# Designing an antibody Fv against the phosphotransferase system EIIB of Gleimia

Target sequence: MLKKEQVQQLIEALGGSDNIEAVEPCITRLRFEIIDPAKVDVAKLRQPLCYGATVLGKAVQVIVGPEAEILLDDFVEQLG

Starting heavy (HC) and light (LC) variable domains, each numbered sequentially: VH: EVKLVESGGDLVKPGGSLKLSCAASGFTFSNYYMSWVRQTPDKRLEWVATINGSGDRIYYPDSVKGRFTISRDNAKNTLYLQMSSLKSEDTAMYYCAREIIISPFTMDYWGQGTTVTVSS VL: DIELTQSPSSLTVTAGEKVTMSCKSSQSLFNSDTGVHYLTWYQQKPGQPPKLLIYWASRRASGVPDRFTGSGSGRDFTLTISSVQAEDLAVYYCQNSLNNTVTFGAGTKLELK

The two are predicted to dock like this:
Amino acid sequence: MLKKEQVQQLIEALGGSDNIEAVEPCITRLRFEIIDPAKVDVAKLRQPLCYGATVLGKAVQVIVGPEAEILLDDFVEQLG
Amino acid sequence: EVKLVESGGDLVKPGGSLKLSCAASGFTFSNYYMSWVRQTPDKRLEWVATINGSGDRIYYPDSVKGRFTISRDNAKNTLYLQMSSLKSEDTAMYYCAREIIISPFTMDYWGQGTTVTVSS
Amino acid sequence: DIELTQSPSSLTVTAGEKVTMSCKSSQSLFNSDTGVHYLTWYQQKPGQPPKLLIYWASRRASGVPDRFTGSGSGRDFTLTISSVQAEDLAVYYCQNSLNNTVTFGAGTKLELK
């Protein structure tokens, strides 16, 4: 899966770009601030898209592996 | 195109109050952190306030805490700064700024500013 | 609060020269959980608002020319302009955003001979 396609599908699973207030890297994870947790499709946050996710209220951490920082380039492009 | 337009700057006396507005367009306002940053006459930049997209996280430096209130109306695409107990050191150009999503507290678009002068 | 010291306060250069300016922080701007340095550079031309150049110490913002390079780590950061052009005449500010707190340096003014 291309990194751009992976980022696009992650944004969709998180409820769309308008549902994301912030994203930052954390080693093998991406930490997201979400507006409406009900829009998060937790079932899609698994292999092959990512290694898993934890959801606590509006905080969502997605395990993407050792290239988490590199994926942020595509997030910048797609989120603006 | 992203556009931010501040208004409401004025000449006020010490101890007075003033409300600034910032009209936003060209982006989905409701999911962006927004900030007020001021530039004093000696050209120094000072952070004033930050609010997240949903409005449930708000940040101030000690210098304005208790005197200034940041707020937003996402239905009107408008950011506000309510200022009270104004002092001469609050004299500045006040900028509205949008924060980049991947780096909070990093301002990628700034308005033209509105001038607040606090003087007897 | 984290204090940022920019040096020099002003520079006068000839077009085409390489320019280097410094921003020093009173404490490290590195967050080991995120792996980034929370140091930002802005450019402010006369009569204009600040414009974002560099974030996370070394990432160039969209549309910023390749001649602008941010570098450094920990407490010591540098903005380099590889070949100064006339439109680069401005005041350059560094900014800290570690731990949801924002402070700015006093600026470095770049002038052309």

All structures and binding effects here are computed, not measured.

## CDR-H3 and the other heavy-chain loops

Problem: HC Ile101 packs against target Ala22 and Leu79 and shares a backbone hydrogen bond with Val23. Is HC I101Y predicted to bind less well than the current lead, the starting design?

Solution: Yes, much weaker binding is predicted, and the lead stands. The candidate has no reliable modelled placement, perhaps because tyrosine's ring is too bulky here.

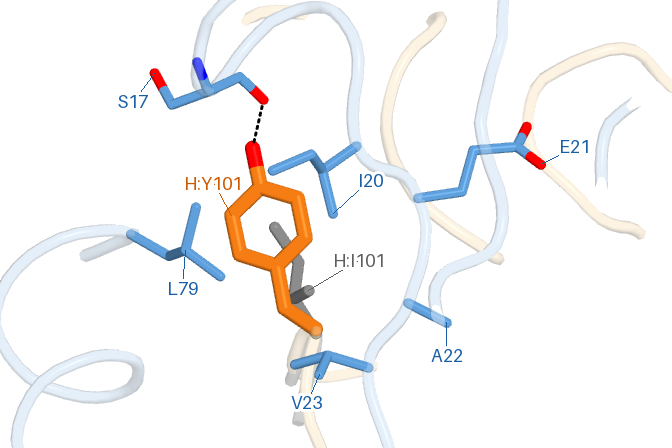
HC I101Y near target Ala22, Val23 and Leu79, with the old side chain gray, the new one orange and target residues blue. Only one of the repeated predictions is pictured each time, with dashes for its possible hydrogen bonds; the description keeps to bonds found in a majority of the models.

Problem: HC F29K replaces a phenylalanine with no stable target contact. Is it predicted to be a stronger binder, a weaker binder, or no change?

Solution: It is predicted to be a stronger binder, and it becomes the current lead. The lysine lies against target Ser17 and hydrogen-bonds to the Ile20 backbone, while neighboring HC residues gain bonds to target Asp18 and Leu79. Positive charge probably suits this acidic area.

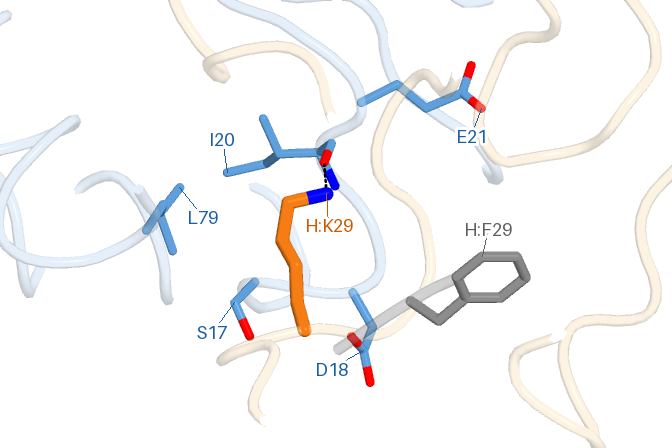
HC F29K near target Ser17, Asp18 and Ile20, with the old binder overlaid on the new pose.

Problem: HC Tyr33 packs against and hydrogen-bonds to target Glu33. HC Ile101 now contacts target Glu21 through Val23, Val76, Leu79 and Gly80. Should I expect HC Y33P with HC I101A to leave binding intact, or change it?

Solution: Expect a large change for the worse. Proline only grazes target Glu21, and alanine keeps just the Val23 bond and Leu79 packing. Either loss could be responsible.

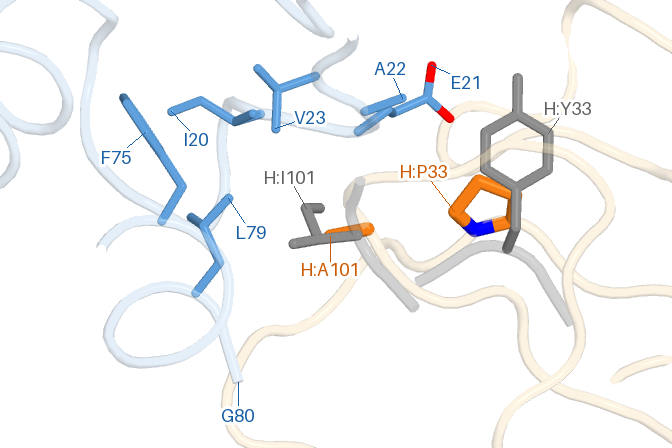
HC I101A and HC Y33P with target Glu21, Val23 and Leu79.

Problem: I'm considering HC I100T, which replaces an isoleucine resting on target Val76. Is it predicted to bind better or worse than the current lead?

Solution: Worse. Threonine makes no lasting contact, and HC Ile101 loses its hold on target Gly80. The larger, nonpolar isoleucine may help seat the loop.

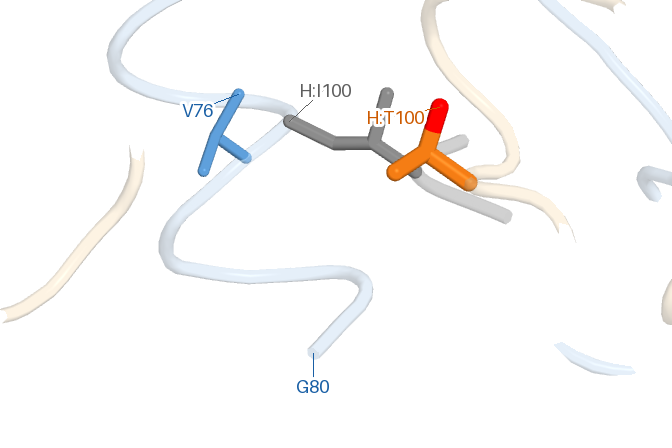
HC I100T near target Val76 and Gly80.

Problem: This candidate combines HC I100T, again at the target Val76 contact, with HC I58T, at a position that stays off the target. Would weaker binding be expected?

Solution: Yes, weaker binding is predicted. Neither threonine engages the target, and the backbone bond to target Gly80 disappears again. HC I100T alone could explain this.

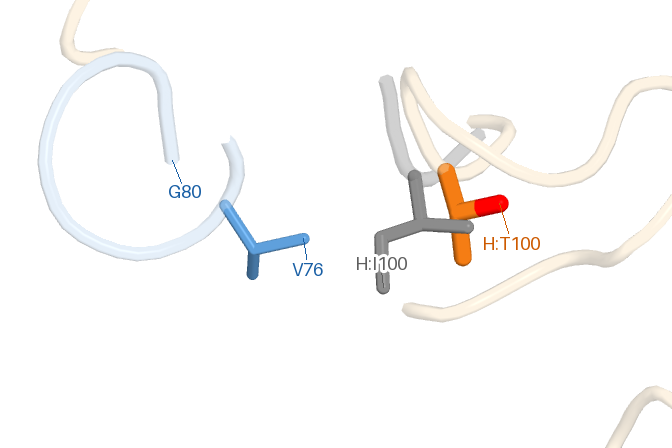
HC I100T with target Val76 and Gly80.

Problem: HC Glu99 has no stable target contact, and HC Asp108 only brushes target Gly80. Sort HC E99G with HC D108A by predicted binding: stronger, weaker, or unchanged?

Solution: Stronger, and both substitutions join the current lead. Neither new residue contacts the target, though CDR-H1 rearranges its bonds around target Ser17 and Ile20. Shedding two negative charges may ease repulsion from this acidic surface, but their separate effects are unknown.

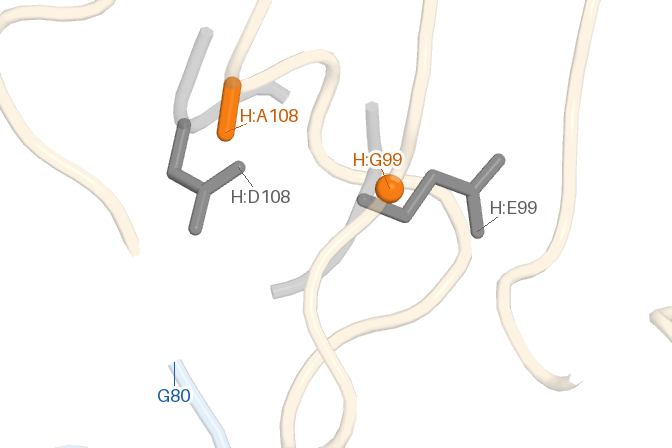
HC D108A and HC E99G with target Gly80.

## Around target Glu21, Glu33 and Asp73

Problem: HC Ser54 hydrogen-bonds to target Glu21 through both backbone and side chain, and LC Arg59 forms a salt bridge with target Asp73. Should I expect HC S54T with LC R59K to change binding?

Solution: Expect it to stay about the same, so the lead is kept. Threonine retains the backbone bond and trades the other for packing on target Ile35, while lysine preserves the salt bridge. These similar side chains seem to do similar jobs.

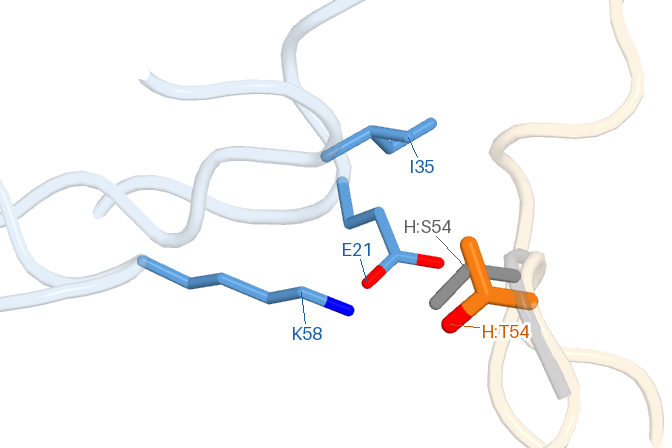
HC S54T among target Glu21, Ile35 and Lys58.

Problem: I'm weighing HC Y33T with LC R59G, at the residues that bond to target Glu33 and Asp73, respectively. Is predicted binding better or worse?

Solution: Neither; it is about the same, and the lead stays. Both contacts vanish while CDR-H1 shifts its hydrogen bonds. Unless that shift compensates, neither contact appears essential.

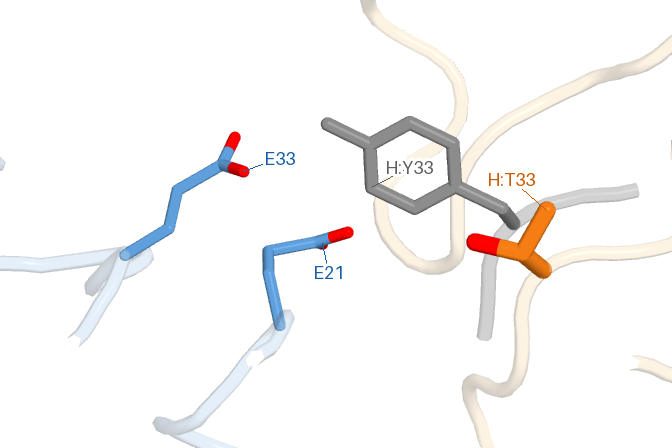
HC Y33T near target Glu21 and Glu33.

## CDR-L1 and the heavy-chain loops

Problem: HC Tyr33 bonds to target Glu33, and LC Thr34 packs against target Glu24. Would HC Y33N with LC T34W be expected to bind less well?

Solution: Yes, far weaker binding is predicted. Asparagine loses target Glu33, and tryptophan spreads across Val23, Glu24, Pro25 and Leu72. HC Ile101 loses its backbone bond to target Val23, so the large ring may be displacing CDR-H3, although asparagine could also be responsible.

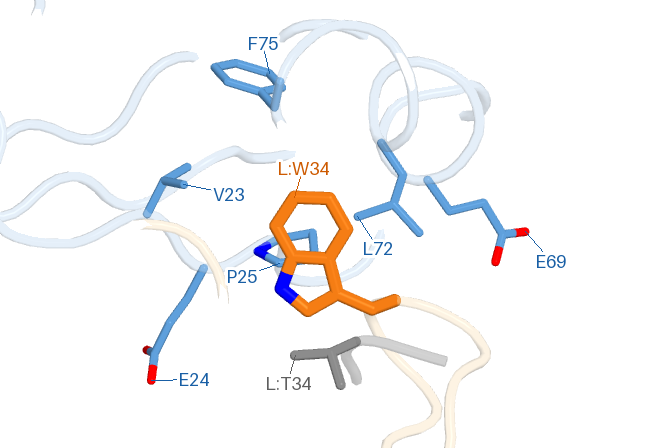
LC T34W by target Val23, Glu24, Pro25 and Leu72, with the old binder overlaid on the new pose.

Problem: HC Y33N, at the target Glu33 contact, now accompanies LC V36P, where valine skims target Pro25. Is predicted binding stronger, weaker, or unchanged?

Solution: Much weaker. Asparagine again makes no stable contact, and proline still only skims target Pro25. Since HC Y33T lost the same contact in a tolerated pair, the cause may be asparagine itself or proline constraining CDR-L1.

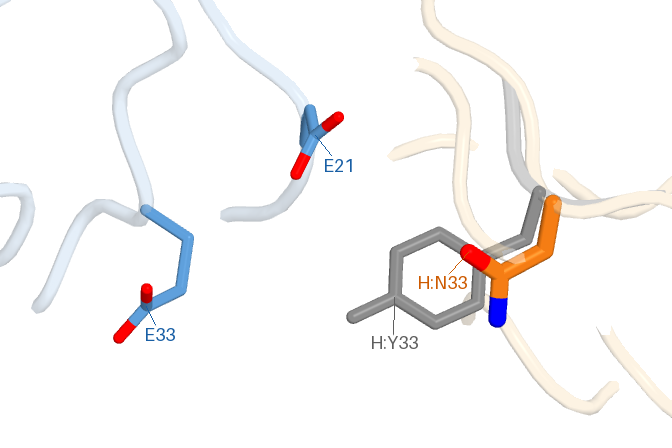
HC Y33N with target Glu21 and Glu33.

Problem: HC Ser54 hydrogen-bonds to target Glu21, and LC Thr34 rests on target Glu24. Should I expect HC S54D with LC T34I to leave binding intact?

Solution: Expect a sharp decline. Aspartate keeps the backbone bond and gains a salt bridge to target Lys58, while isoleucine adds packing on Pro25. An acid beside target Glu21 may cost more than these contacts return, though neither substitution is isolated.

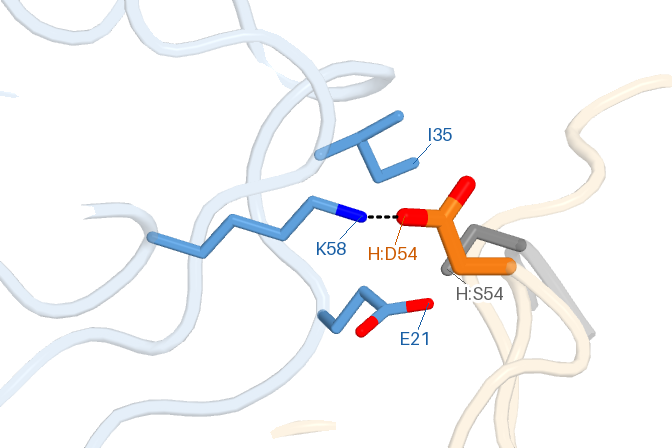
HC S54D among target Glu21, Ile35 and Lys58.

Problem: HC Asp56 pairs with target Lys58 but sits near the like-charged Glu21, and LC Tyr38 grazes target Glu24. If I order HC D56N with LC Y38F, is binding predicted to be better or worse?

Solution: Far worse. Asparagine hardly reaches target Lys58, and phenylalanine makes no stable contact. The lost salt bridge plausibly outweighs any relief from repulsion, but the missing tyrosine hydroxyl may also matter.

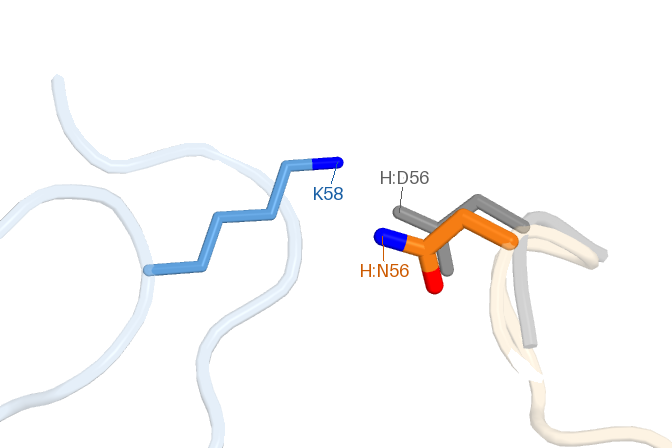
HC D56N beside target Lys58.

Problem: HC Ile100 now only brushes target Gly80, and LC Asp33 lightly touches target Pro25, Cys26, Ile27 and Arg31. Would weaker binding be expected from HC I100G with LC D33T?

Solution: Yes, a drop is predicted. Glycine makes no stable contact, while threonine keeps the same light touches. A loosened CDR-H3 would fit the HC I100T result, though losing the negative charge near target Arg31 could contribute.

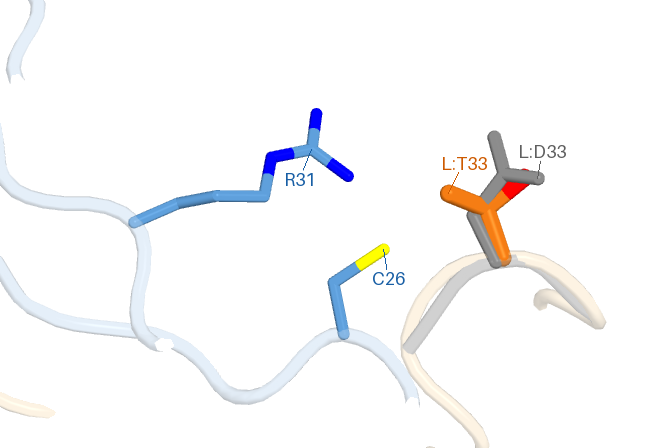
LC D33T near target Cys26 and Arg31.

Problem: LC Val36 makes marginal contact with target Pro25. Sort LC V36I by predicted binding: stronger, weaker, or unchanged?

Solution: Essentially unchanged, and it is not carried forward. Isoleucine does pack against target Pro25, but one extra carbon here apparently adds little.

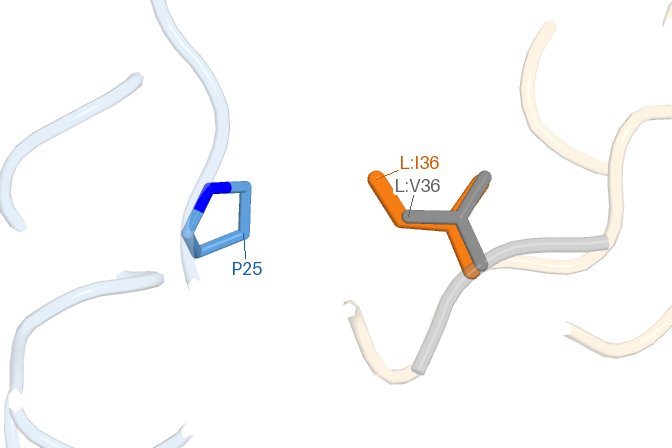
LC V36I beside target Pro25.

## CDR-H3 and its surroundings

Problem: HC Pro104 grazes target Ala22. Should I expect HC P104R to leave binding intact, or change it?

Solution: Expect it to remain about the same, leaving the lead in place. Arginine packs on target Ala22 and forms a salt bridge with Glu33, but HC Ile102 slips off target Val23. The gains and losses may cancel.

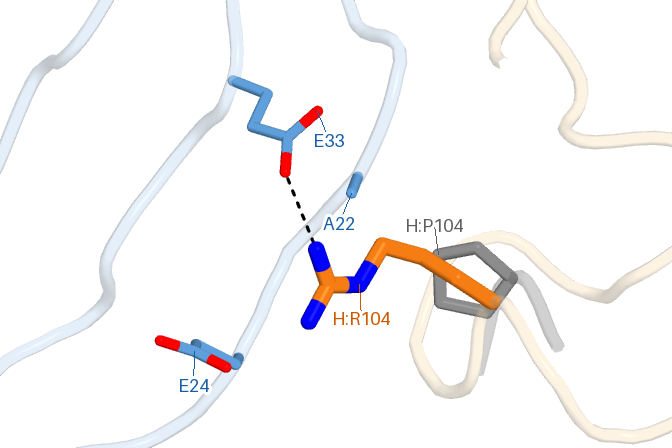
HC P104R near target Ala22, Glu24 and Glu33.

Problem: HC Ile102 packs against target Val23 and Val76, and LC Thr34 against target Glu24. I'm considering HC I102Y with LC T34A. Is predicted binding better or worse?

Solution: Much worse. Tyrosine keeps target Val76 but loses Val23, and alanine still touches Glu24. HC Tyr32 also loses its bond to target Leu79. A poorly fitting ring is the likelier cause, though the pair cannot prove it.

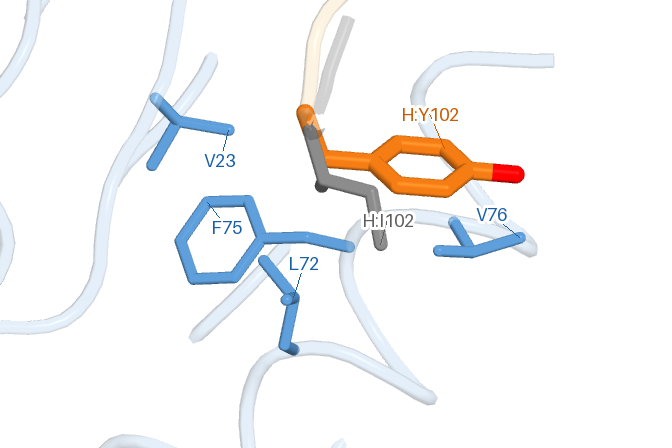
HC I102Y among target Val23, Leu72, Phe75 and Val76.

Problem: Neither HC Met107 nor LC Val102 has a stable target contact. Would HC M107P with LC V102I be expected to bind less well?

Solution: No, better binding is predicted, and both enter the current lead. They remain off the target, but HC Ile101 gains packing on target Ile20 and Gly80, plus a backbone bond to Gly80. One or both may hold CDR-H3 in a better-fitting shape.

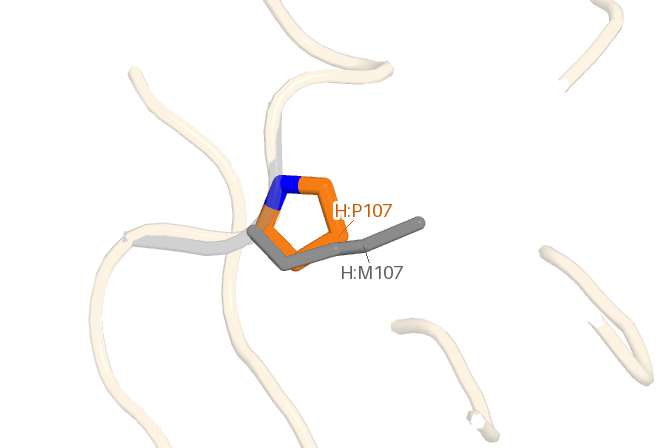
HC M107P, with no target residue close enough to be drawn.

Problem: HC Tyr33 bonds to target Glu33. HC Ile101 packs on target Ile20 through Ala22, Leu79 and Gly80, with backbone bonds to Val23 and Gly80. Is HC Y33N with HC I101M predicted to be stronger, weaker, or unchanged?

Solution: Far weaker. Asparagine loses target Glu33, and methionine gives up Ala22 and Gly80. A flexible, unbranched chain may fill this site poorly, but HC Y33N shares the suspicion.

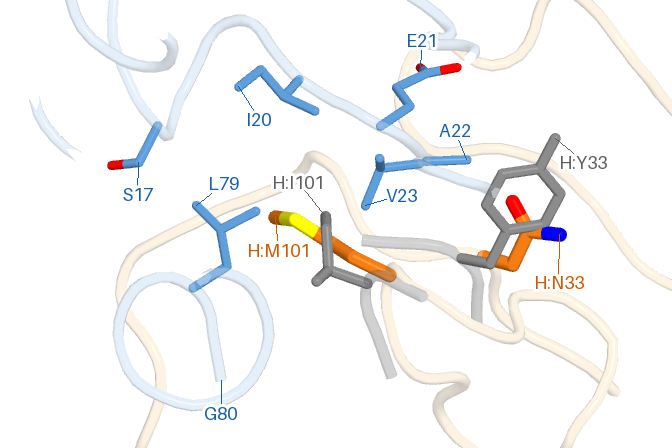
HC I101M and HC Y33N with target Ile20, Ala22, Val23, Leu79 and Gly80.

## The whole interface

The best design carries HC F29K, E99G, M107P and D108A, plus LC V102I. It has a confidently modelled interface and is predicted to bind far better than the starting design.

Its sequence: VH: EVKLVESGGDLVKPGGSLKLSCAASGFTKSNYYMSWVRQTPDKRLEWVATINGSGDRIYYPDSVKGRFTISRDNAKNTLYLQMSSLKSEDTAMYYCARGIIISPFTPAYWGQGTTVTVSS VL: DIELTQSPSSLTVTAGEKVTMSCKSSQSLFNSDTGVHYLTWYQQKPGQPPKLLIYWASRRASGVPDRFTGSGSGRDFTLTISSVQAEDLAVYYCQNSLNNTITFGAGTKLELK

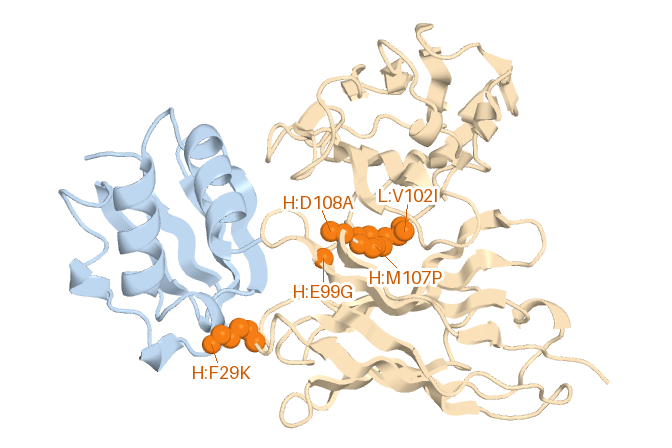
The final complex, with the target pale blue, the binder pale orange and side chains that differ from the start as orange spheres.

The predictions favor branched, nonpolar side chains at HC 100 to 102. HC Ile101 fits between target Ile20, Ala22 and Leu79 and bonds through its backbone to Val23 and Gly80, while HC Ile102 covers target Val23, Leu72 and Val76. Candidates with aromatic, smaller or unbranched replacements here all fare worse, though most carry a second substitution.

Around this core, the predictions favor lysine at HC 29 near target Asp18, a small neutral hydroxyl residue at HC 54 beside target Glu21, and retaining HC Asp56 opposite target Lys58. HC Tyr33 and LC Arg59 appear more negotiable, although every candidate with asparagine or proline at HC 33 is predicted to bind much less well, as is every one replacing LC Thr34.

Away from direct contact, the predictions favor removing the acid pair at HC 99 and 108 and combining HC Pro107 with LC Ile102. They argue against crowding the hydrophobic core, adding an acid at HC 54, or assuming that an extra contact means tighter predicted binding.